The target was a DUF1440 domain-containing protein from Halobacteriales.

Target sequence (residues cited without a prefix): MAGFLAGVVATVWKTATAITGRRQGLTALPSPFPLALIERIVGADAPRTTRYPVAAVSHLGYGGTMGAVFALLWPRGDGPRGAAWGAFLWVIQQAVFFPFVGWGPFGRDLSRTASLETLLHHLIYGLALGVLTRDGPEDR

Starting antibody Fv (heavy chain H: and light chain L:, each numbered sequentially): VH: EVQLQQSGAEVVRSGASVKLSCTASGFGRYNYRIHWVKQRPEKGLEWIGAIHPKLGLTEYVPKFQGKATMTADTSSNTAYLQLSSLTSEDTAVYYCNALIKKLPIDYRYWGQGTLVTVSA VL: DIVMTQSQKFMSTSVGDRVSITCKASQNIGNELAWYQQKPGQSPKLMIYFATTRATGVPDRFTGSGSGTDFTLTISNMQSEDLADYFCQQKYDDPFTFGAGTKLELK

The two are predicted to dock like this:
Amino acid sequence: MAGFLAGVVATVWKTATAITGRRQGLTALPSPFPLALIERIVGADAPRTTRYPVAAVSHLGYGGTMGAVFALLWPRGDGPRGAAWGAFLWVIQQAVFFPFVGWGPFGRDLSRTASLETLLHHLIYGLALGVLTRDGPEDR
Amino acid sequence: EVQLQQSGAEVVRSGASVKLSCTASGFGRYNYRIHWVKQRPEKGLEWIGAIHPKLGLTEYVPKFQGKATMTADTSSNTAYLQLSSLTSEDTAVYYCNALIKKLPIDYRYWGQGTLVTVSA
Amino acid sequence: DIVMTQSQKFMSTSVGDRVSITCKASQNIGNELAWYQQKPGQSPKLMIYFATTRATGVPDRFTGSGSGTDFTLTISNMQSEDLADYFCQQKYDDPFTFGAGTKLELK
Repeated sequence: MAGFLAGVVATVWKTATAITGRRQGLTALPSPFPLALIERIVGADAPRTTRYPVAAVSHLGYGGTMGAVFALLWPRGDGPRGAAWGAFLWVIQQAVFFPFVGWGPFGRDLSRTASLETLLHHLIYGLALGVLTRDGPEDR
Repeated sequence: EVQLQQSGAEVVRSGASVKLSCTASGFGRYNYRIHWVKQRPEKGLEWIGAIHPKLGLTEYVPKFQGKATMTADTSSNTAYLQLSSLTSEDTAVYYCNALIKKLPIDYRYWGQGTLVTVSA
Repeated sequence: DIVMTQSQKFMSTSVGDRVSITCKASQNIGNELAWYQQKPGQSPKLMIYFATTRATGVPDRFTGSGSGTDFTLTISNMQSEDLADYFCQQKYDDPFTFGAGTKLELK
């Protein structure tokens, strides 16, 4: 499966897990992270017809792009490499994007529980990505 | 500290135009929309629209399309509301406001209001 | 447009009373409702947002409740400084419409 497509599929699985947890009240996040990111850019009171679609497209696009990068680095993936990639992307989120949305590095200004929750989401993404790319061609 | 400072009261003739200003301080690196609200005595509050100064995006309620024009100057952190073809129904206090999403809670800051009086 | 209805234009009350101000939306707006207090000659002050969350500096006697279409602002132990106009506003969809307001008056 192409790396970008694998990344999109993995993002869907991660998102489904996050939505399920949110519906059951099992989240420490005040809002879905992709939405918080877009609200930081366009304004938190921008119309829903702007915020929600832009957040969804950006979220899937980022997940797909990171899947493509993963496939370039490891043409034949596996669970452990996928999980490691997910953890790496989580570090980036925590060090760069959490401060950007006002949650502080690693949840410092929100909660450590919220930070660890997103680690779970990224591990789910990475594991799925590694599995989805495991049958990729490796000429060497 | 976040503050919204509005221009002073205006007395203008019917049929003329007026341009109101709303200057933001403390809005640094955060991206906010500036909203404009009209308040007439006995008529309550009406939302006119909003502008995102940095992105240049505007939204208007249909009834104010053509009546109101919002612009912004990011170098001075100032948003403007221009009202054209003034009538007695445009006599009101006009407020600007902005929502700032900060932990732990969101804050909405209001300017002090600008009274526009349209004379016959 | 989403119509926000505050059925009581005026409410007479006394210091120490419990006062409830209602606001009804013409469609489901979830929890996307704010309550504002406005005193004569002043700009509106945010009291409650997301239907139930008090803004910073708002006394505990102000309580927001409700979701969907029916919302209530309750003031327990009414104080003389609470005499003001109270407006609801939906933040669910453009245009972000306001209720007509409820003015609290001293009996």

All structures and effects on binding described here were predicted by a model, not measured in a laboratory.

The first mutant, H:L55->W, was predicted to bind far worse than the starting design, which remained the template. The leucine in CDR-H2 had rested against V42, a hydrophobic residue in a target helix. With tryptophan, the antibody could not be placed reliably, perhaps because the indole ring was too large for that spot.

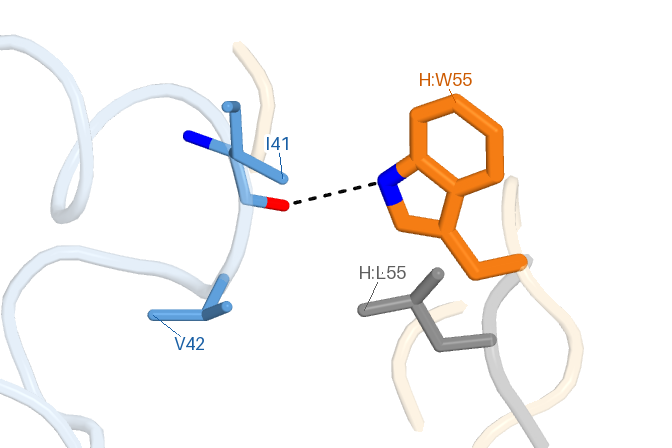
H:L55->W is shown near I41 and V42, with the old side chain in gray, the new one in orange and target residues in blue. In every panel, a dashed line is a polar contact in that particular model; the discussion ignores those that don't recur across predictions.

H:L103->G, in CDR-H3, came out ahead in the prediction and became the template. Leucine had lain against W103 and L110 of the target, whereas glycine only grazed V101, G102 and W103, and the salt bridge from H:K101 to E39 disappeared. These losses did not explain the gain, although glycine's backbone freedom may have suited the loop as it then stood.

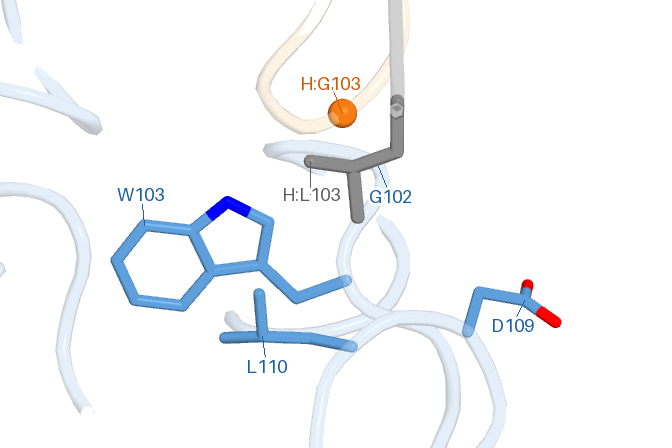
H:L103->G is shown beside target residues G102, W103, D109 and L110.

Combining H:G103->L, H:D106->L and L:D94->N decreased predicted affinity. The restored leucine met W103 and L110 again, and H:K101 regained its bridge to E39. Position H:106 made no lasting contact with either side chain, while L:N94 lost the aspartate's faint contact with P47. The decline could not be assigned to any one mutation, and none was kept.

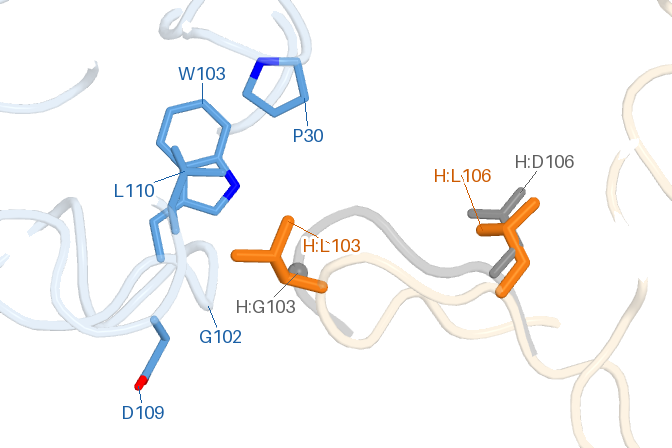
H:G103->L and H:D106->L appear with target residues P30, G102, W103, D109 and L110.

A mutant carrying H:L57->K, H:P104->D and L:E32->D came out level with the template in the prediction and was not adopted. L:E32 had only brushed R51, but the shorter aspartate formed salt bridges with R48 and R51. H:D104 gained contact with P30, L:Y92 made backbone hydrogen bonds to R48 and T49, and H:57 still had no steady partner. Losses elsewhere may have offset these gains: H:R29 gave up its hydrogen bond to R40, and H:R33 its hydrogen bond and salt bridge to D45.

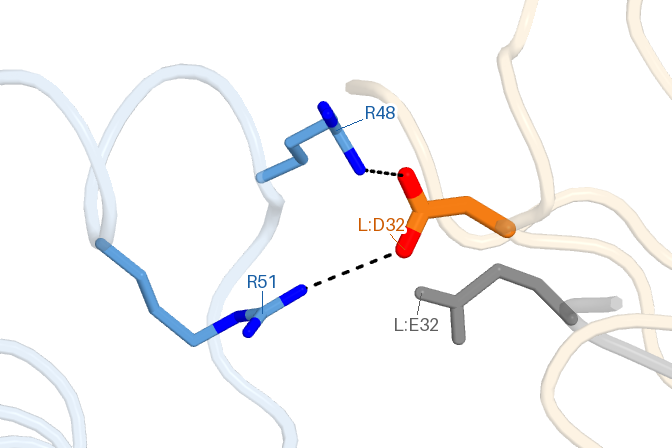
L:E32->D is drawn with target residues R48 and R51.

H:N31->S, in CDR-H1, left predicted affinity about the same, and the template kept asparagine. That residue had hydrogen-bonded to the backbone of R40 and I41. Serine lost the bond to R40 but still bonded to and leaned on I41, suggesting that a smaller polar side chain was sufficient.

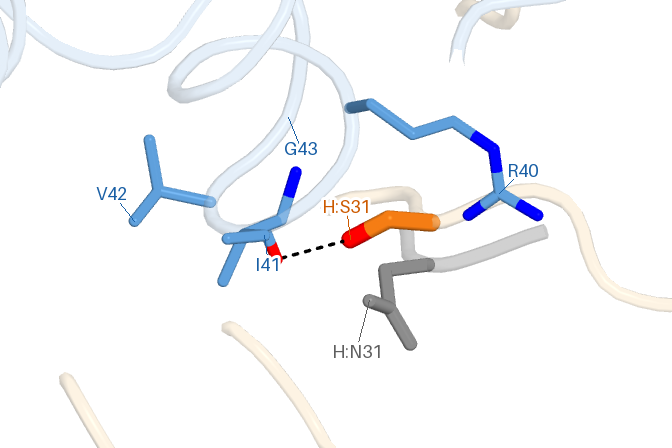
H:N31->S is shown along target residues R40, I41, V42 and G43.

H:G103->R was computed to be strongly unfavorable and was discarded. Glycine had skimmed the target loop from V101 to W103, and with arginine no dependable model of the complex emerged. A long, positively charged side chain may have been hard to accommodate beside this largely nonpolar stretch.

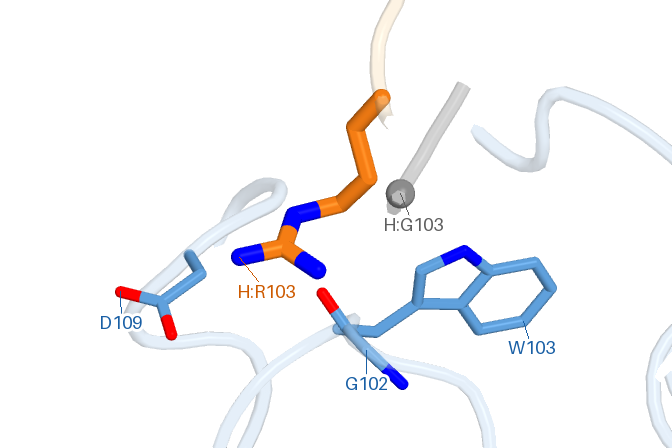
H:G103->R appears with target residues G102, W103 and D109.

The mutant H:G103->A was predicted to bind worse, so glycine stayed. Alanine retained only a light touch on W103, although salt bridges appeared from H:K101 to E39 and from L:E32 to R51. A penalty for a single added methyl group suggested a backbone preference in this version of the loop, but the contacts did not establish one.

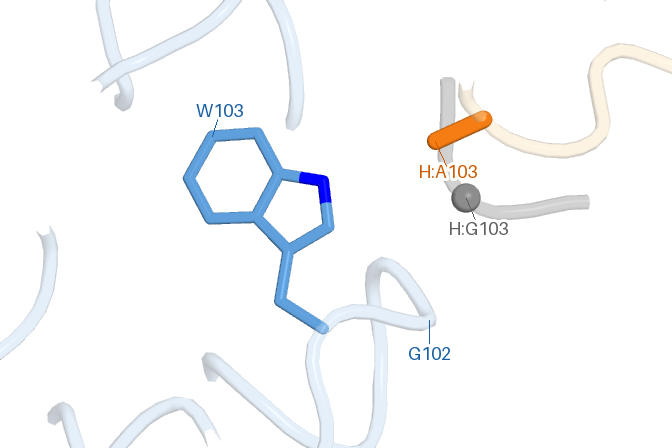
H:G103->A is drawn next to target residues G102 and W103.

On its own, H:L57->K was predicted to stabilize the complex, and it joined H:G103 in the template. Neither leucine nor lysine at this CDR-H2 position held a steady contact with the target, so the effect was presumably indirect. L:E32 settled against R48 and paired with R51, and L:K91 hydrogen-bonded to the A44 backbone. Meanwhile, H:R33 lost its salt bridge to D45 and its contact with A46, and H:H52 lost its hydrogen bond to I41.

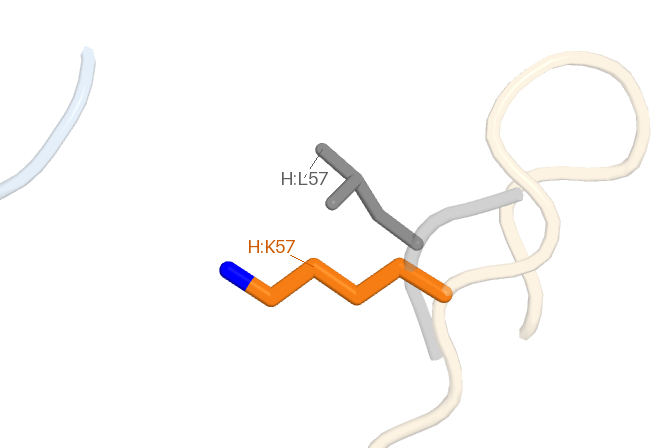
H:L57->K is shown with no target residue near enough to draw.

Together, H:L99->W, L:Y92->W and L:F96->W fell far behind in the prediction and were dropped. In the template, H:L99 lay against A44 and D45, L:F96 against D45 and P47, and L:Y92 along R48 and T49. The mutant gave no trustworthy bound arrangement. The larger rings may have crowded this closely held target segment, though no single one could be blamed.

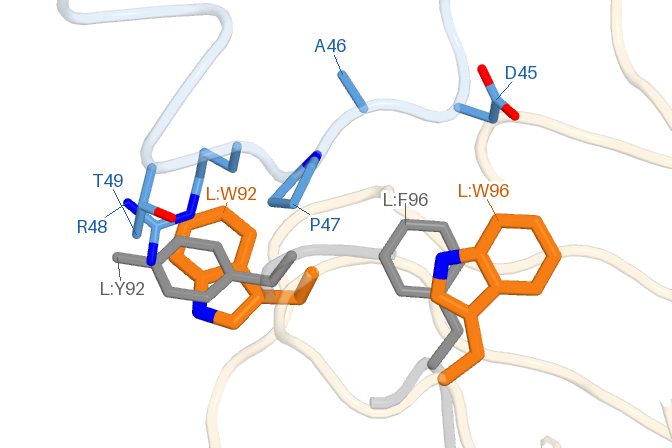
L:Y92->W and L:F96->W appear with the target segment from D45 to T49.

L:D94->N, in CDR-L3, was computed to be neutral and was not retained. Its contact with P47 loosened, and L:K91 lost its bonds to A44 and D45 while escaping the like charge of R51. In exchange, H:R33 met A46, and H:H52 engaged I41 and V42. The negative charge at L:94 seemed dispensable, consistent with its partner being an uncharged proline.

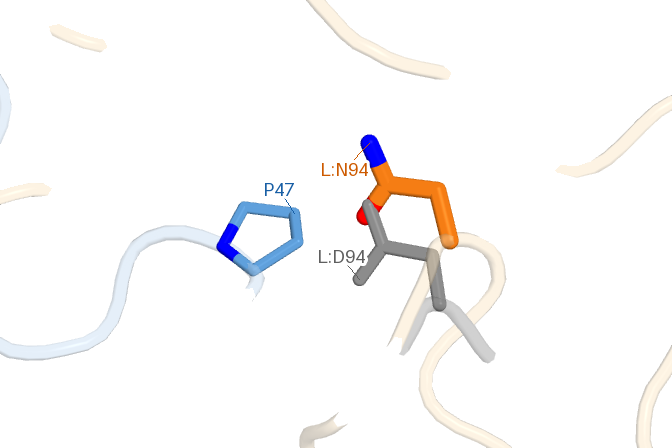
L:D94->N is shown beside target residue P47.

With L:G30->D, predicted affinity was essentially unchanged, and the template stood. Glycine in CDR-L1 had made no persistent contact, whereas aspartate lay against R48 and formed a salt bridge with it. H:R33, however, lost its hydrogen bond to the D45 backbone. Charged groups must shed water to pair, which may be why the new bridge brought no net benefit.

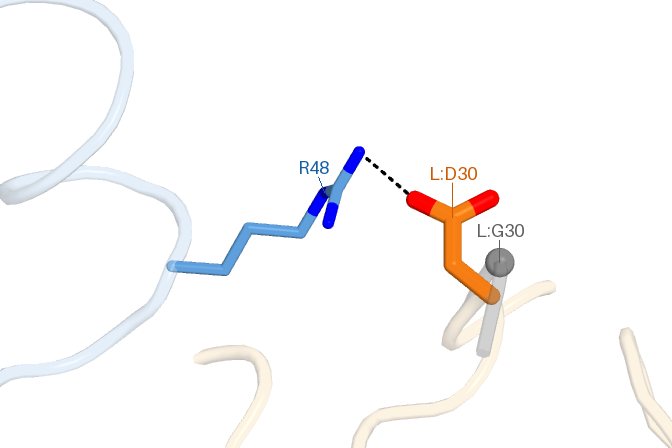
L:G30->D is drawn with target residue R48.

The single reversion H:G103->L was predicted to destabilize the complex severely and was rejected. Glycine had made only glancing contact with W103, and the leucine mutant could not be positioned with confidence. Since leucine had fitted against the target in the starting design, size alone was an unlikely cause, and the surrounding sequence probably mattered.

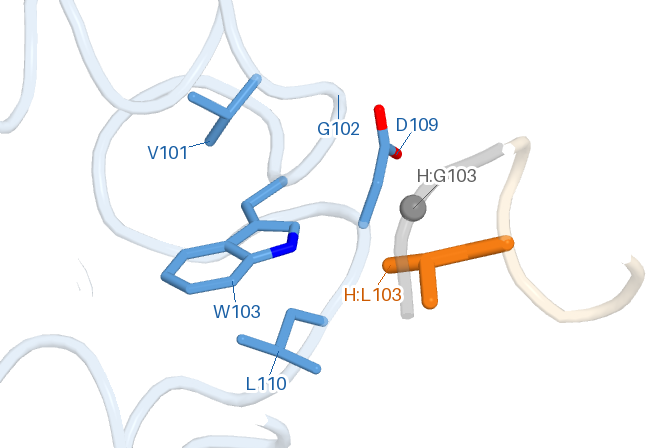
H:G103->L appears with target residues V101, G102, W103, D109 and L110.

When H:G103->L was combined with H:P104->D and H:R108->K, predicted affinity increased, and this mutant became the template. Leucine lightly touched G102, D109 and L110 as well as W103. H:D104 took over the proline's contact with P30, and H:K108 preserved the salt bridge to D45. H:R33 regained A46 and H:H52 regained I41 and V42, while L:K91 lost its hydrogen bond to A44. Because leucine alone had been so unfavorable, one or both accompanying mutations evidently compensated. Replacing the rigid proline may have supplied the flexibility that glycine had offered.

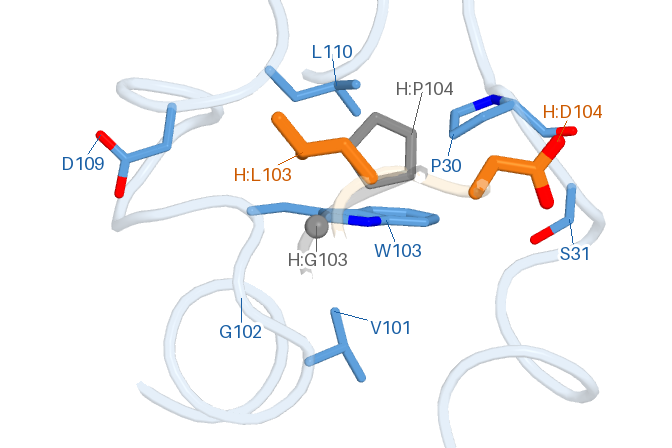
H:P104->D and H:G103->L are shown with target residues including P30, G102, W103, D109 and L110.

H:D106->E was predicted to bind about as well as the template and was not carried forward. Neither acid engaged the target consistently, so an extra methylene group presumably mattered little. H:R33 lost contact with A46 and L:K91 its salt bridge to D45, at no apparent cost.

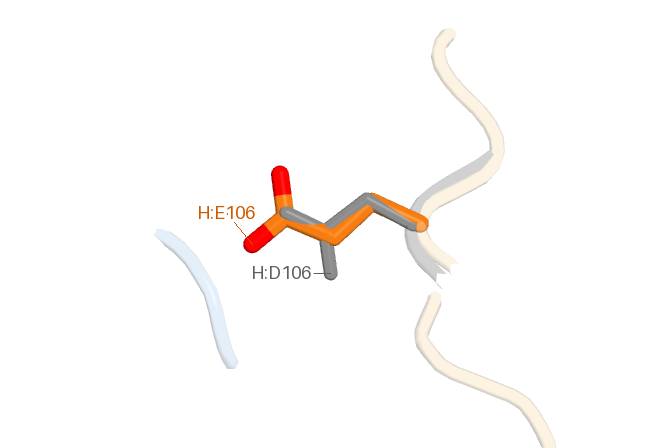
H:D106->E is shown without target residues, as none lay close enough.

The combination of H:L103->D, H:D104->I and L:F50->Y came out behind in the prediction and was set aside. H:D103 kept only a marginal contact with G102, H:I104 still rested on P30, and L:Y50 newly grazed E39 and R51. L:K91 recovered its bond to A44, while H:R33 left A46. Losing leucine's nonpolar contacts or the polar residue at H:104 may have hurt, but the effects could not be separated.

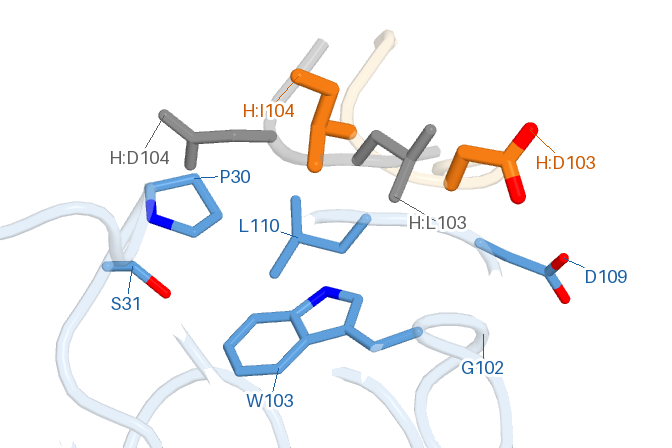
H:L103->D and H:D104->I appear with target residues P30, S31, G102, W103, D109 and L110.

The best design therefore differed from the start by H:L57->K, H:P104->D and H:R108->K, with H:103 back at leucine. It was predicted to bind far better than the starting antibody, although its interface was modelled with only moderate confidence.

Final sequence: VH: EVQLQQSGAEVVRSGASVKLSCTASGFGRYNYRIHWVKQRPEKGLEWIGAIHPKLGKTEYVPKFQGKATMTADTSSNTAYLQLSSLTSEDTAVYYCNALIKKLDIDYKYWGQGTLVTVSA VL: DIVMTQSQKFMSTSVGDRVSITCKASQNIGNELAWYQQKPGQSPKLMIYFATTRATGVPDRFTGSGSGTDFTLTISNMQSEDLADYFCQQKYDDPFTFGAGTKLELK

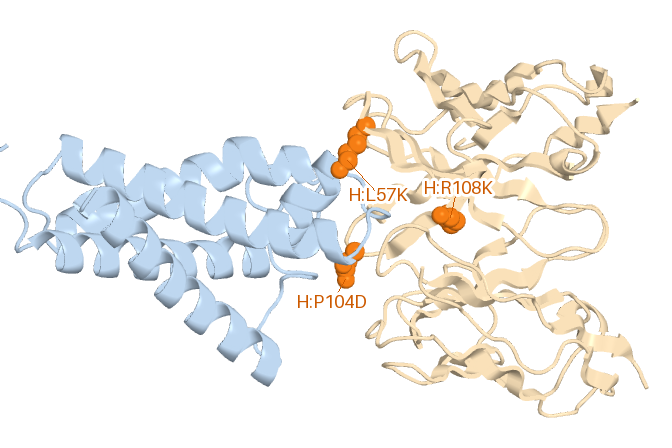
The final complex is shown with the target in pale blue, the binder in pale orange and side chains that differ from the start as orange spheres.

Overall, the predictions favored a binder that surrounded the target from E39 to R51 with complementary charges. H:K108 and L:K91 paired with D45, supported by a hydrogen bond from H:H35, while H:K101 paired with E39 and the acidic L:E32 with R48 and R51. Hydrophobic and aromatic side chains supplied the packing: H:Y30 on R40, H:L99 on A44 and D45, L:F96 on D45 and P47, and L:Y92 along R48 and T49. The polar H:N31 and H:H52 bonded to the backbone of R40 and I41, and serine also served at H:31.

Around this core, the predictions preferred lysine to leucine at H:57. At H:103 they favored glycine while H:P104 and H:R108 were present, but accepted leucine alongside H:D104 and H:K108, so these CDR-H3 positions were best judged together. They gave no net reward for an extra acid facing R48, and they disfavored tryptophan at H:55, simultaneous tryptophans at H:99, L:92 and L:96, and arginine or alanine in place of H:G103.